# Side-chain swaps in a nanobody directed at adenylate kinase

The surface covered by the nanobody was built from a helix, the loop leading into it and neighboring strands, and it mixed hydrophobic side chains with charged ones. It belonged to adenylate kinase from a Pseudomonadota bacterium, and the sequence used may represent a single domain. All structures and binding outcomes described here were computational predictions, and none was measured experimentally.

Target sequence: MNKNIHIILLGPPGCGKGTQAQKLIREFGFVQLSTGDMLRAAISKGTEIGMQAKSIIDKGELVSDEIVIGIVRDRIFSTECECGYMLDGFPRTLVQAEKLDQILSDRNQKIDVVLRLCFS

Starting nanobody: QVQLQESGGGLVEAGGSLRLSCLGSGLISKIYQMGWFRQAPGKEREFVASIDWNGDETNYADSVKGRFTISRDNAKNTVYLQMSSLKPEDTAVYYCAGLTDTGRMVWGQGTQVTVSS

Predicted starting complex, target first:
């Protein structure tokens, strides 16, 4: 059975989240998707949305929800994520969550498991 | 298991004010962020305002900055949207929303706000 499992991993930075994620990746073969890594990859590839993000970051500003959502959309529907993925640190806002629900629903997909790390 | 219920909508003249309330019940401690969206007839639902769990961070849509204020009262499990300088284009159904610790949205049933000239 092809297991396309969509996981959200929430918790503060440094809470042991990386260790838990590596155990899950090793066990199930998920692609771990952090917003920072996806953003850097889009900039390196020179995608339209990556170049928009680069301009904002070069000014020392925060990237908008729309740009983050676009980067996430492009990545989760890529061939690299066909076996499943783990979103790390996304969604973090109502706008991000509402848009994620929309883009997944448009494709008849959903988030299957949410892991919350409550470690302080 | 979180439930949200809006109140305070109604009819108001342009330039007037309204205060919307959103009462949360159930496992409210599982909410990371709360806020408001609105939907006018024939339009897509749009973000209005949000407030973080501790009430220190707020965000507003450009169309409402300076006119609307979001706040929360943790003792009452309630989030407020104070709307001032209302315009006819603010007419919409206003929905309270919450982002749970599972990353899923919880929605209220909506309250109608109508701004007449």
């Amino acid at each position: 059975m092809n297991k396309n499992i969509h996981i959200i991993l929430l918790g503060p930075p440094g809470c042991g989240k990386g260790t838990q994620a590596q155990k899950l990746i090793r066990e199930f073969g998920f692609v771990q998707l952090s917003t920072g890594d996806m953003l850097r990859a889009a900039i390196s590839k020179g995608t339209e949305i990556g170049m928009q993000a680069k301009s904002i970051i070069d000014k020392g500003e925060l990237v908008s929800d729309e740009i983050v959502i676009g980067i996430v959309r492009d990545r989760i529907f890529s061939t690299e994520c066909e076996c499943g993925y783990m979103l790390d640190g996304f969604p973090r806002t109502l706008v991000q969550a509402e848009k994620l629900d929309q883009i997944l629903s448009d494709r008849n997909q959903k988030i299957d498991v949410v892991l919350r790390l409550c470690f302080s | 298991q979180v439930q949200l219920q809006e109140s305070g909508g109604g009819l108001v003249e342009a330039g007037g004010s309204l205060r919307l309330s959103c009462l949360g019940s159930g496992l409210i401690s599982k909410i990371y962020q709360m806020g408001w969206f609105r939907q006018a007839p024939g339009k897509e639902r749009e973000f209005v305002a949000s407030i973080d769990w501790n009430g220190d961070e707020t965000n507003y849509a450009d169309s409402v900055k300076g006119r609307f204020t979001i706040s929360r009262d943790n003792a009452k499990n309630t989030v407020y949207l104070q709307m001032s300088s209302l315009k006819p284009e603010d007419t919409a159904v206003y929905y309270c929303a919450g982002l749970t610790d599972t990353g899923r949205m919880v929605w209220g049933q909506g309250t109608q706000v109508t701004v007449s000239s």

Residues are numbered sequentially along each chain, not by an antibody scheme. On the target, the helix presented L94, V95, A97 and E98, the preceding loop R92 and T93, and the strands L10, V114 and R116. The nanobody's framework residues F37, F47 and W107 lay against the helix, and its R45 formed a salt bridge with target E98. CDR1 reached target L10, L94 and R116, while CDR3 spanned loop, helix and strands, pairing its D101 with target R116.

Every swap below was in the nanobody, and each mutant was built on and compared with the baseline, the best design up to that point.

## Mutant 1: G35L

G35L scored far below the baseline. The CDR1 glycine had only grazed target L94, and with leucine in its place the nanobody could not be positioned reliably. Glycine has no side chain, so the likely explanation was a lack of room for leucine beside the helix.

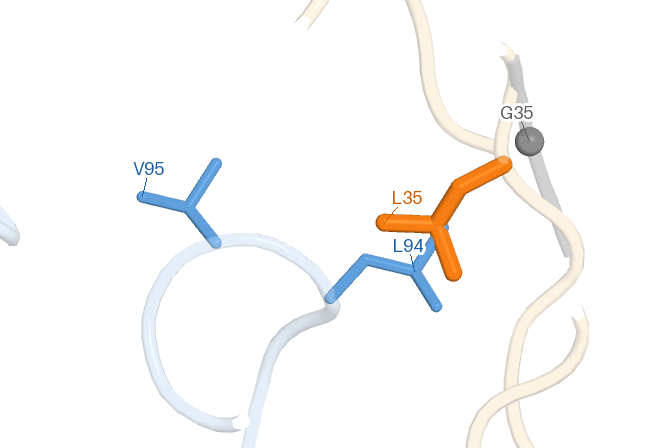
G35L near target L94 and V95, overlaid on the earlier pose, with the old side chain gray, the new one orange and target residues blue. Throughout, dashed lines are the polar contacts of just the one model drawn; only those that persist from model to model count as bonds in the text.

## Mutant 2: L99G

The calculation disfavored L99G. This CDR3 leucine had rested against target R92, T93 and L94, where the loop enters the helix. Glycine removed that nonpolar surface and probably loosened CDR3, and no dependable pose emerged.

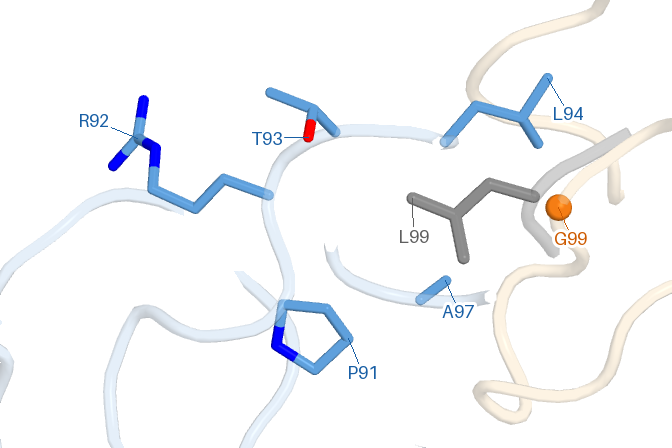
L99G beside target P91, R92, T93, L94 and A97.

## Mutant 3: M105L

The M105L mutant was expected to be a stronger binder and became the baseline. Methionine in CDR3 had lain across target L94, A97 and E98, whereas leucine kept A97 and E98. The gain therefore did not come from added contacts. Leucine, similarly hydrophobic but less flexible, may have settled against the helix at a smaller entropic cost.

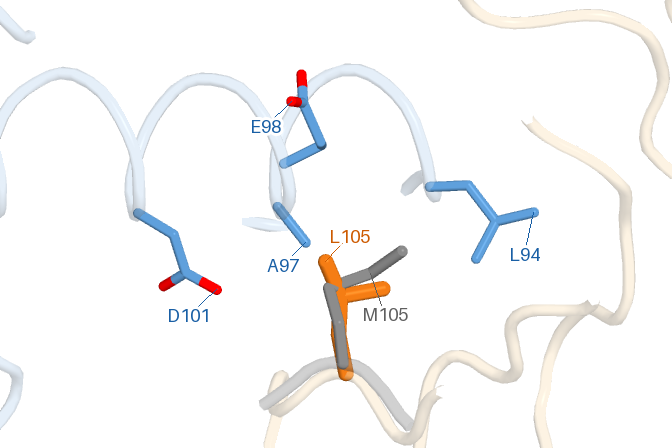
M105L beside target L94, A97, E98 and D101.

## Mutant 4: G98W

G98W scored above the baseline and was carried forward. Despite its size, the CDR3 tryptophan only brushed target L94, as glycine had. Elsewhere, nanobody S50 gained packing on L94 while L99 lost it, and nanobody K30 no longer lay near the like-charged target R116. Any benefit thus seemed indirect, perhaps through a reshaped CDR3.

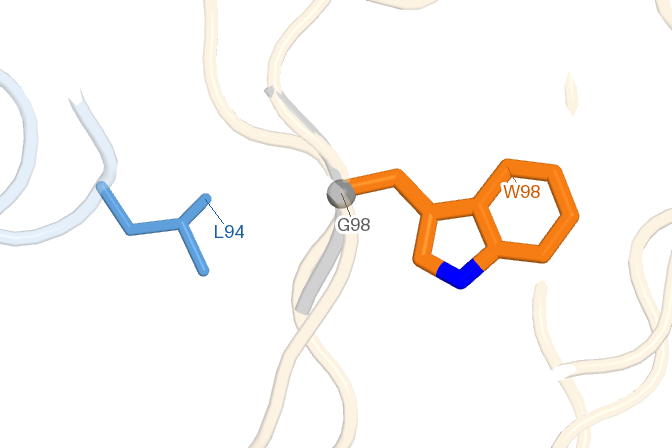
G98W near target L94.

## Mutant 5: G35L+R104K

The calculation strongly disfavored G35L+R104K, and no reliable pose was found. Nanobody R104 had packed against target V114, and G35 had skimmed L94. Because G35L alone had already disrupted the modelled complex, the result said little about exchanging one basic residue for another at 104.

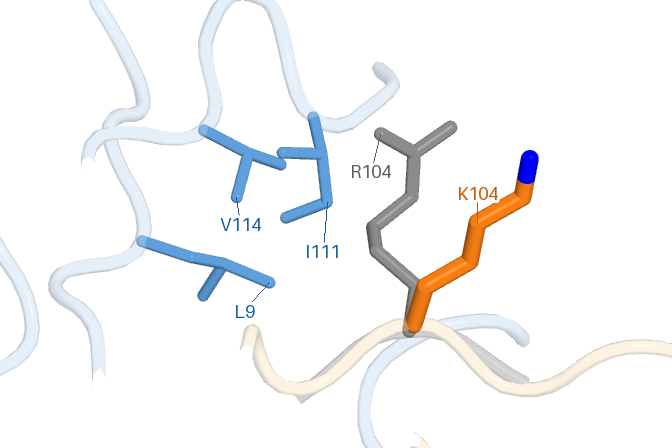
R104K near target L9, I111 and V114, overlaid on the earlier pose.

## Mutant 6: W98R+L99W+T102V

W98R+L99W+T102V was expected to be a much weaker binder. In the baseline, W98 had lightly touched target L94, L99 had packed on R92 and T93, and T102 on V114 and R116. The mutant adopted a different pose in which none of the new residues held a consistent contact. Added charge and bulk may have distorted CDR3, but no single swap could be blamed.

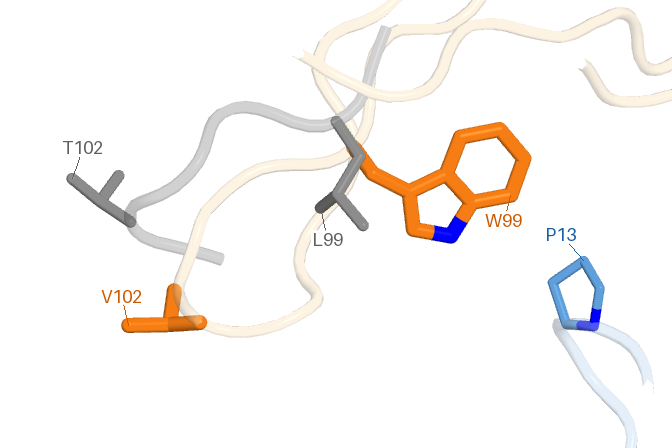
L99W and T102V with target P13, the earlier nanobody overlaid on the new pose.

## Mutant 7: L99G

On the baseline containing W98 and L105, L99G scored far lower. Packing on target R92 and T93 gave way to a glancing contact with L94. The loss also spread along CDR3, as T102 left target V114 and R116, and R104 left V114. This suggested that L99 helped hold the rest of CDR3 against the strands.

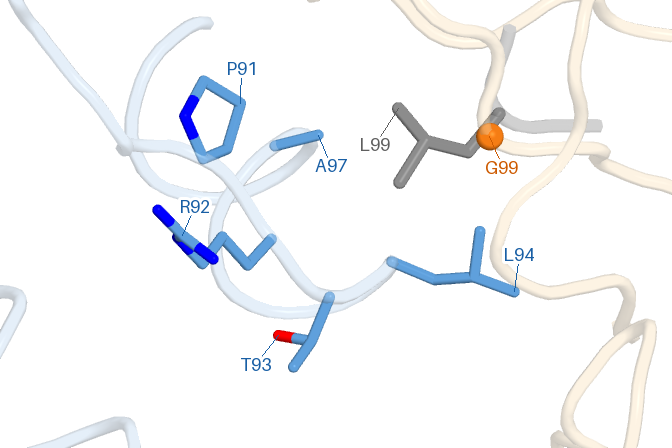
L99G with target P91, R92, T93, L94 and A97.

## Mutant 8: Y32T+T102L

The calculation favored Y32T+T102L, which became the baseline. By this stage the CDR1 tyrosine only skirted target P12 and P13, and threonine made no lasting contact. Leucine at 102 kept the packing on target V114 and R116 and extended it to G11. A larger nonpolar group plausibly suited the valine and the aliphatic stem of the arginine, although the swaps were not separated. The gain came even though nanobody K30 returned to the vicinity of R116.

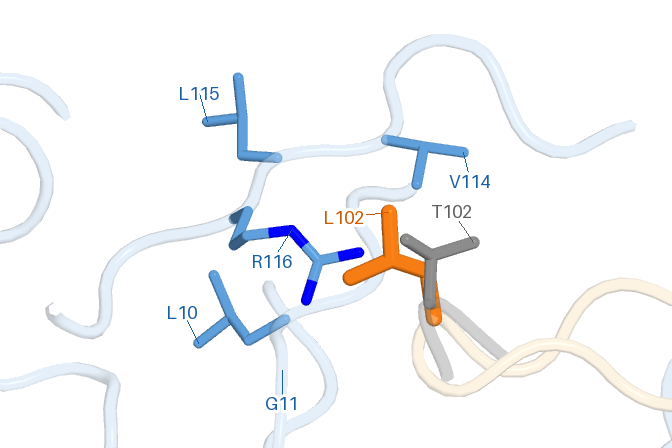
T102L among target L10, G11, V114, L115 and R116.

## Mutant 9: G103A

G103A scored about level with the baseline and was not retained. The CDR3 glycine had lain loosely near target L9, P91 and A97, whereas alanine packed on I8 and P91. Nanobody D101 gained a backbone hydrogen bond to target R116, and K30 moved away from that arginine. However, S50 lost target L94, and L99 traded R92 for L94. A methyl group evidently fitted, with gains and losses apparently cancelling.

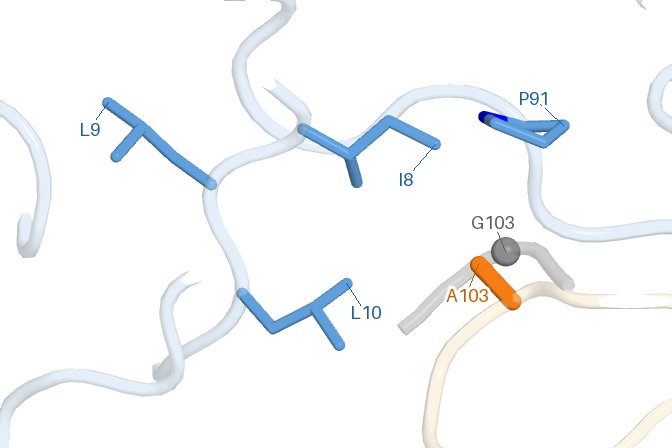
G103A beside target I8, L9, L10 and P91.

## Mutant 10: Q33N+S50F+G103W

Q33N+S50F+G103W fell far below the baseline in the calculation and yielded no trustworthy pose. Q33 in CDR1 had packed on target T93 and L94 and hydrogen-bonded to the L94 backbone, S50 in CDR2 had packed on L94, and G103 had made only light contacts. The shorter asparagine may have missed the backbone, or either aromatic ring may have crowded the interface.

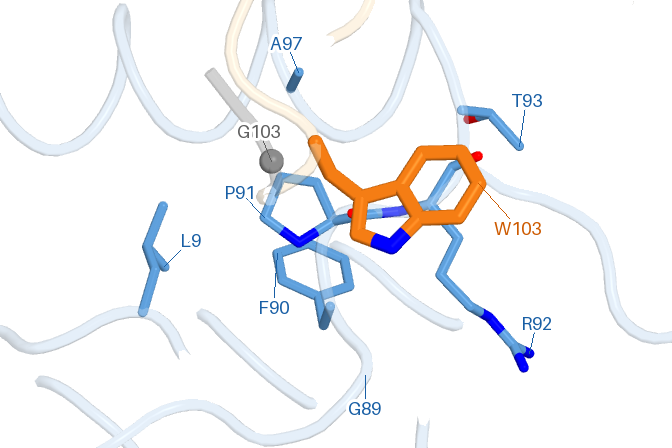
G103W near target L9, residues G89 to T93 and A97, overlaid on the earlier pose.

## Mutant 11: Q33E+L102W+G103M

Q33E+L102W+G103M was expected to be a stronger binder and was adopted as the baseline. Glutamate, matching glutamine in length, kept the packing and backbone hydrogen bond at target L94 but lost T93. Tryptophan gave up target G11 and retained V114 and R116, offering a broad ring suited to lying against arginine. Methionine replaced glycine's light contacts with packing on target L10, P91 and R92, probably filling space between strand and loop.

Elsewhere, nanobody K30 moved off target R116, S50 lost L94, and L99 exchanged R92 for L94. The individual contributions could not be resolved from this mutant.

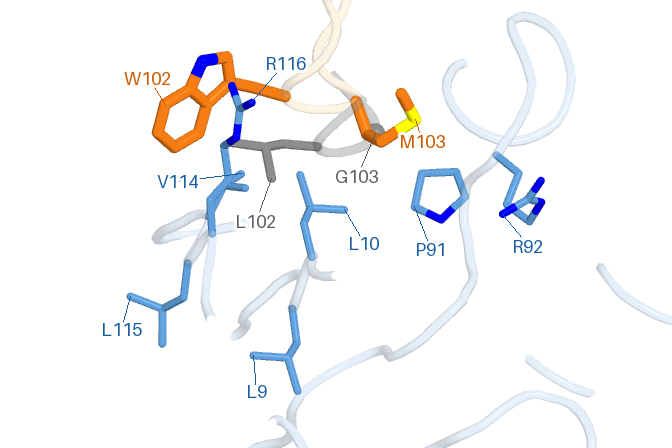
L102W and G103M among target L9, L10, P91, R92, V114, L115 and R116.

## Mutant 12: M103T

The calculation heavily disfavored M103T. Where methionine had packed on target L10, P91 and R92, the short, polar threonine merely grazed L9, L10, G11 and V114. Nanobody R104 also lost its packing on target I111 and its salt bridge to the target's own D101, and K30 again approached R116. Methionine's reach appeared to matter both locally and for seating its neighbor.

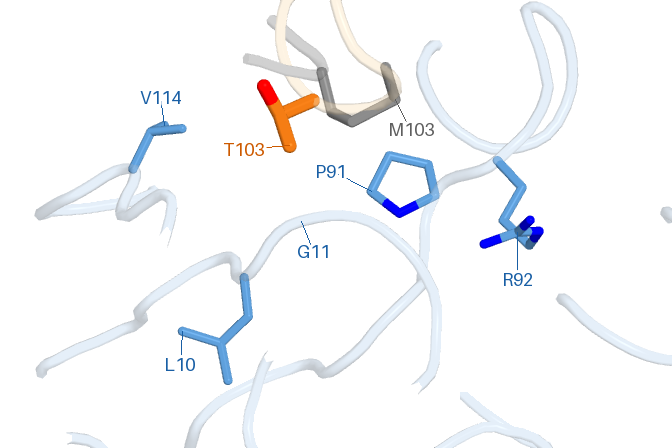
M103T with target L10, G11, P91, R92 and V114.

## Mutant 13: L99Y+W102D+R104W

L99Y+W102D+R104W was expected to be a far weaker binder, and its placement was uncertain. In the baseline, L99 had packed on target T93 and L94, W102 on V114 and R116, and R104 on I111 and V114 while pairing with target D101. The swaps together enlarged 99, stripped nonpolar surface from 102 and removed the charge at 104. Any attraction between the new aspartate and R116 seemed insufficient to compensate.

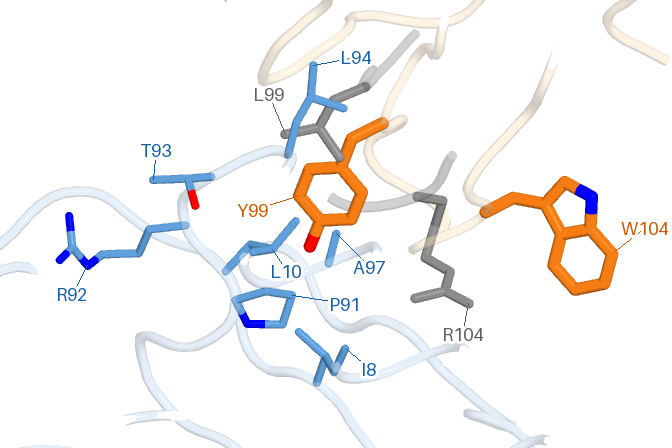
L99Y and R104W near target I8, L10, residues P91 to L94 and A97.

## Mutant 14: G35A

G35A scored far below the baseline. Alanine packed on target L94, which glycine had only skimmed, but nanobody L99 lost target T93. That small exchange hardly accounted for so large a drop. Together with G35L, it suggested that even a methyl group disturbed the close fit beside the helix.

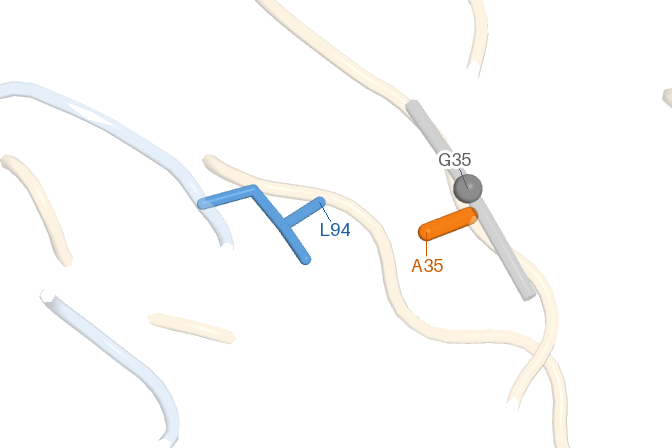
G35A next to target L94.

## Mutant 15: W102F

W102F was disfavored by the calculation. Phenylalanine kept target V114 and R116 and added L10, while nanobody D101 gained a backbone hydrogen bond to R116. These contacts did not explain the decline, although tryptophan's wider ring may have covered the valine and arginine more fully.

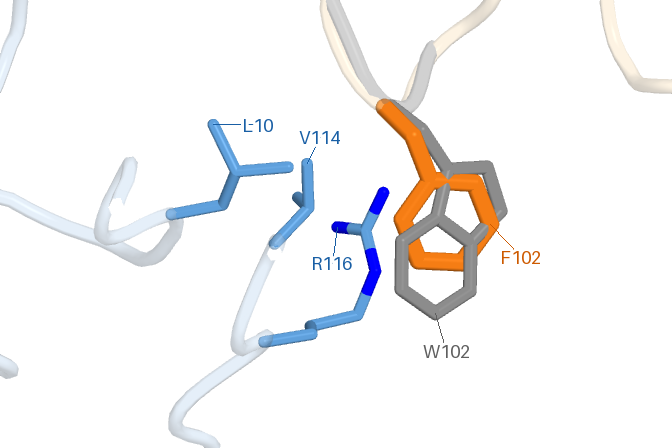
W102F against target L10, V114 and R116.

## Mutant 16: L99R+W102R

With L99R+W102R, the nanobody was expected to be a much weaker binder, and no convincing pose remained. Leucine had packed on target T93 and L94, and tryptophan on V114 and R116. Both hydrophobic residues became positively charged near a surface already carrying R92 and R116, so repulsion and the cost of burying charge were plausible causes.

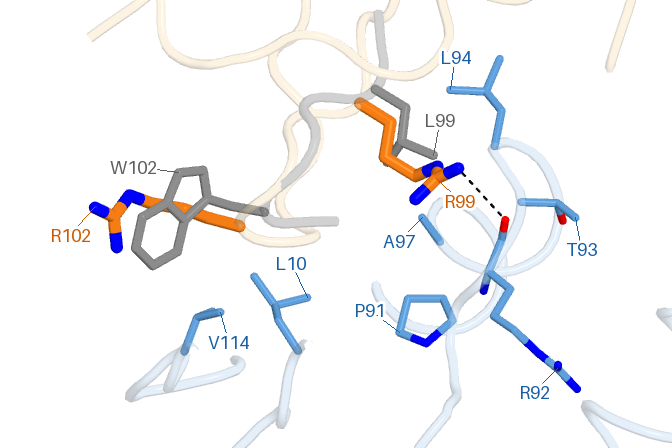
L99R and W102R near target L10, residues P91 to L94, A97 and V114.

## Mutant 17: W102R+M103G

W102R+M103G scored far beneath the baseline. Arginine still packed on target V114 and R116, but brought its charge close to the latter. Glycine surrendered the packing on target L10, P91 and R92 for faint contacts with L9, P91 and A97, and nanobody R104 lost its salt bridge to target D101. Repulsion and lost packing may both have contributed.

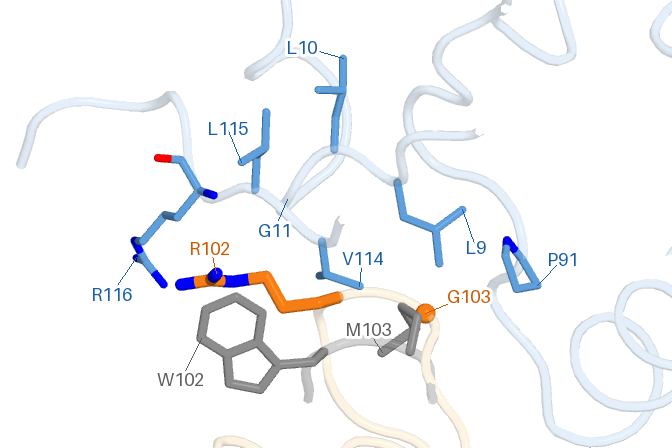
W102R and M103G among target L9, L10, G11, P91, V114, L115 and R116.

## The resulting design and the target's preferences

The best design was mutant 11, which differed from the start by Y32T+Q33E+G98W+T102W+G103M+M105L. It scored far above the starting nanobody, and its interface was predicted with confidence.

Final nanobody: QVQLQESGGGLVEAGGSLRLSCLGSGLISKITEMGWFRQAPGKEREFVASIDWNGDETNYADSVKGRFTISRDNAKNTVYLQMSSLKPEDTAVYYCAWLTDWMRLVWGQGTQVTVSS

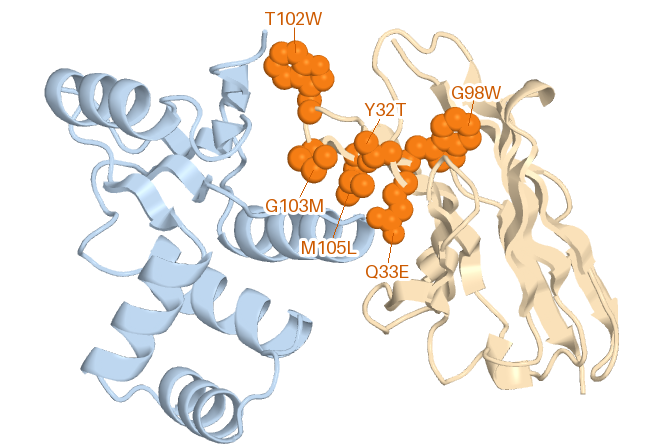
The final complex, with the target pale blue, the nanobody pale orange and the side chains that differ from the start as orange spheres.

The predictions favored a nanobody that covered the target helix with F37, F47, L105 and W107 and paired R45 with target E98. Glutamine or glutamate at 33 reached the backbone of target L94. In CDR3, the calculation preferred leucine at 99 by target T93 and L94, tryptophan over phenylalanine at 102 against V114 and R116, and a long, flexible methionine at 103 against L10, P91 and R92. Salt bridges from nanobody D101 to target R116 and from nanobody R104 to target D101 completed the modelled interface, and tryptophan at 98 appeared to help indirectly.

The predictions argued against adding a side chain at 35, removing the leucine at 99 or replacing methionine at 103 with threonine. They also disfavored charged residues at 99 and 102, although these were tested only in combination with other swaps.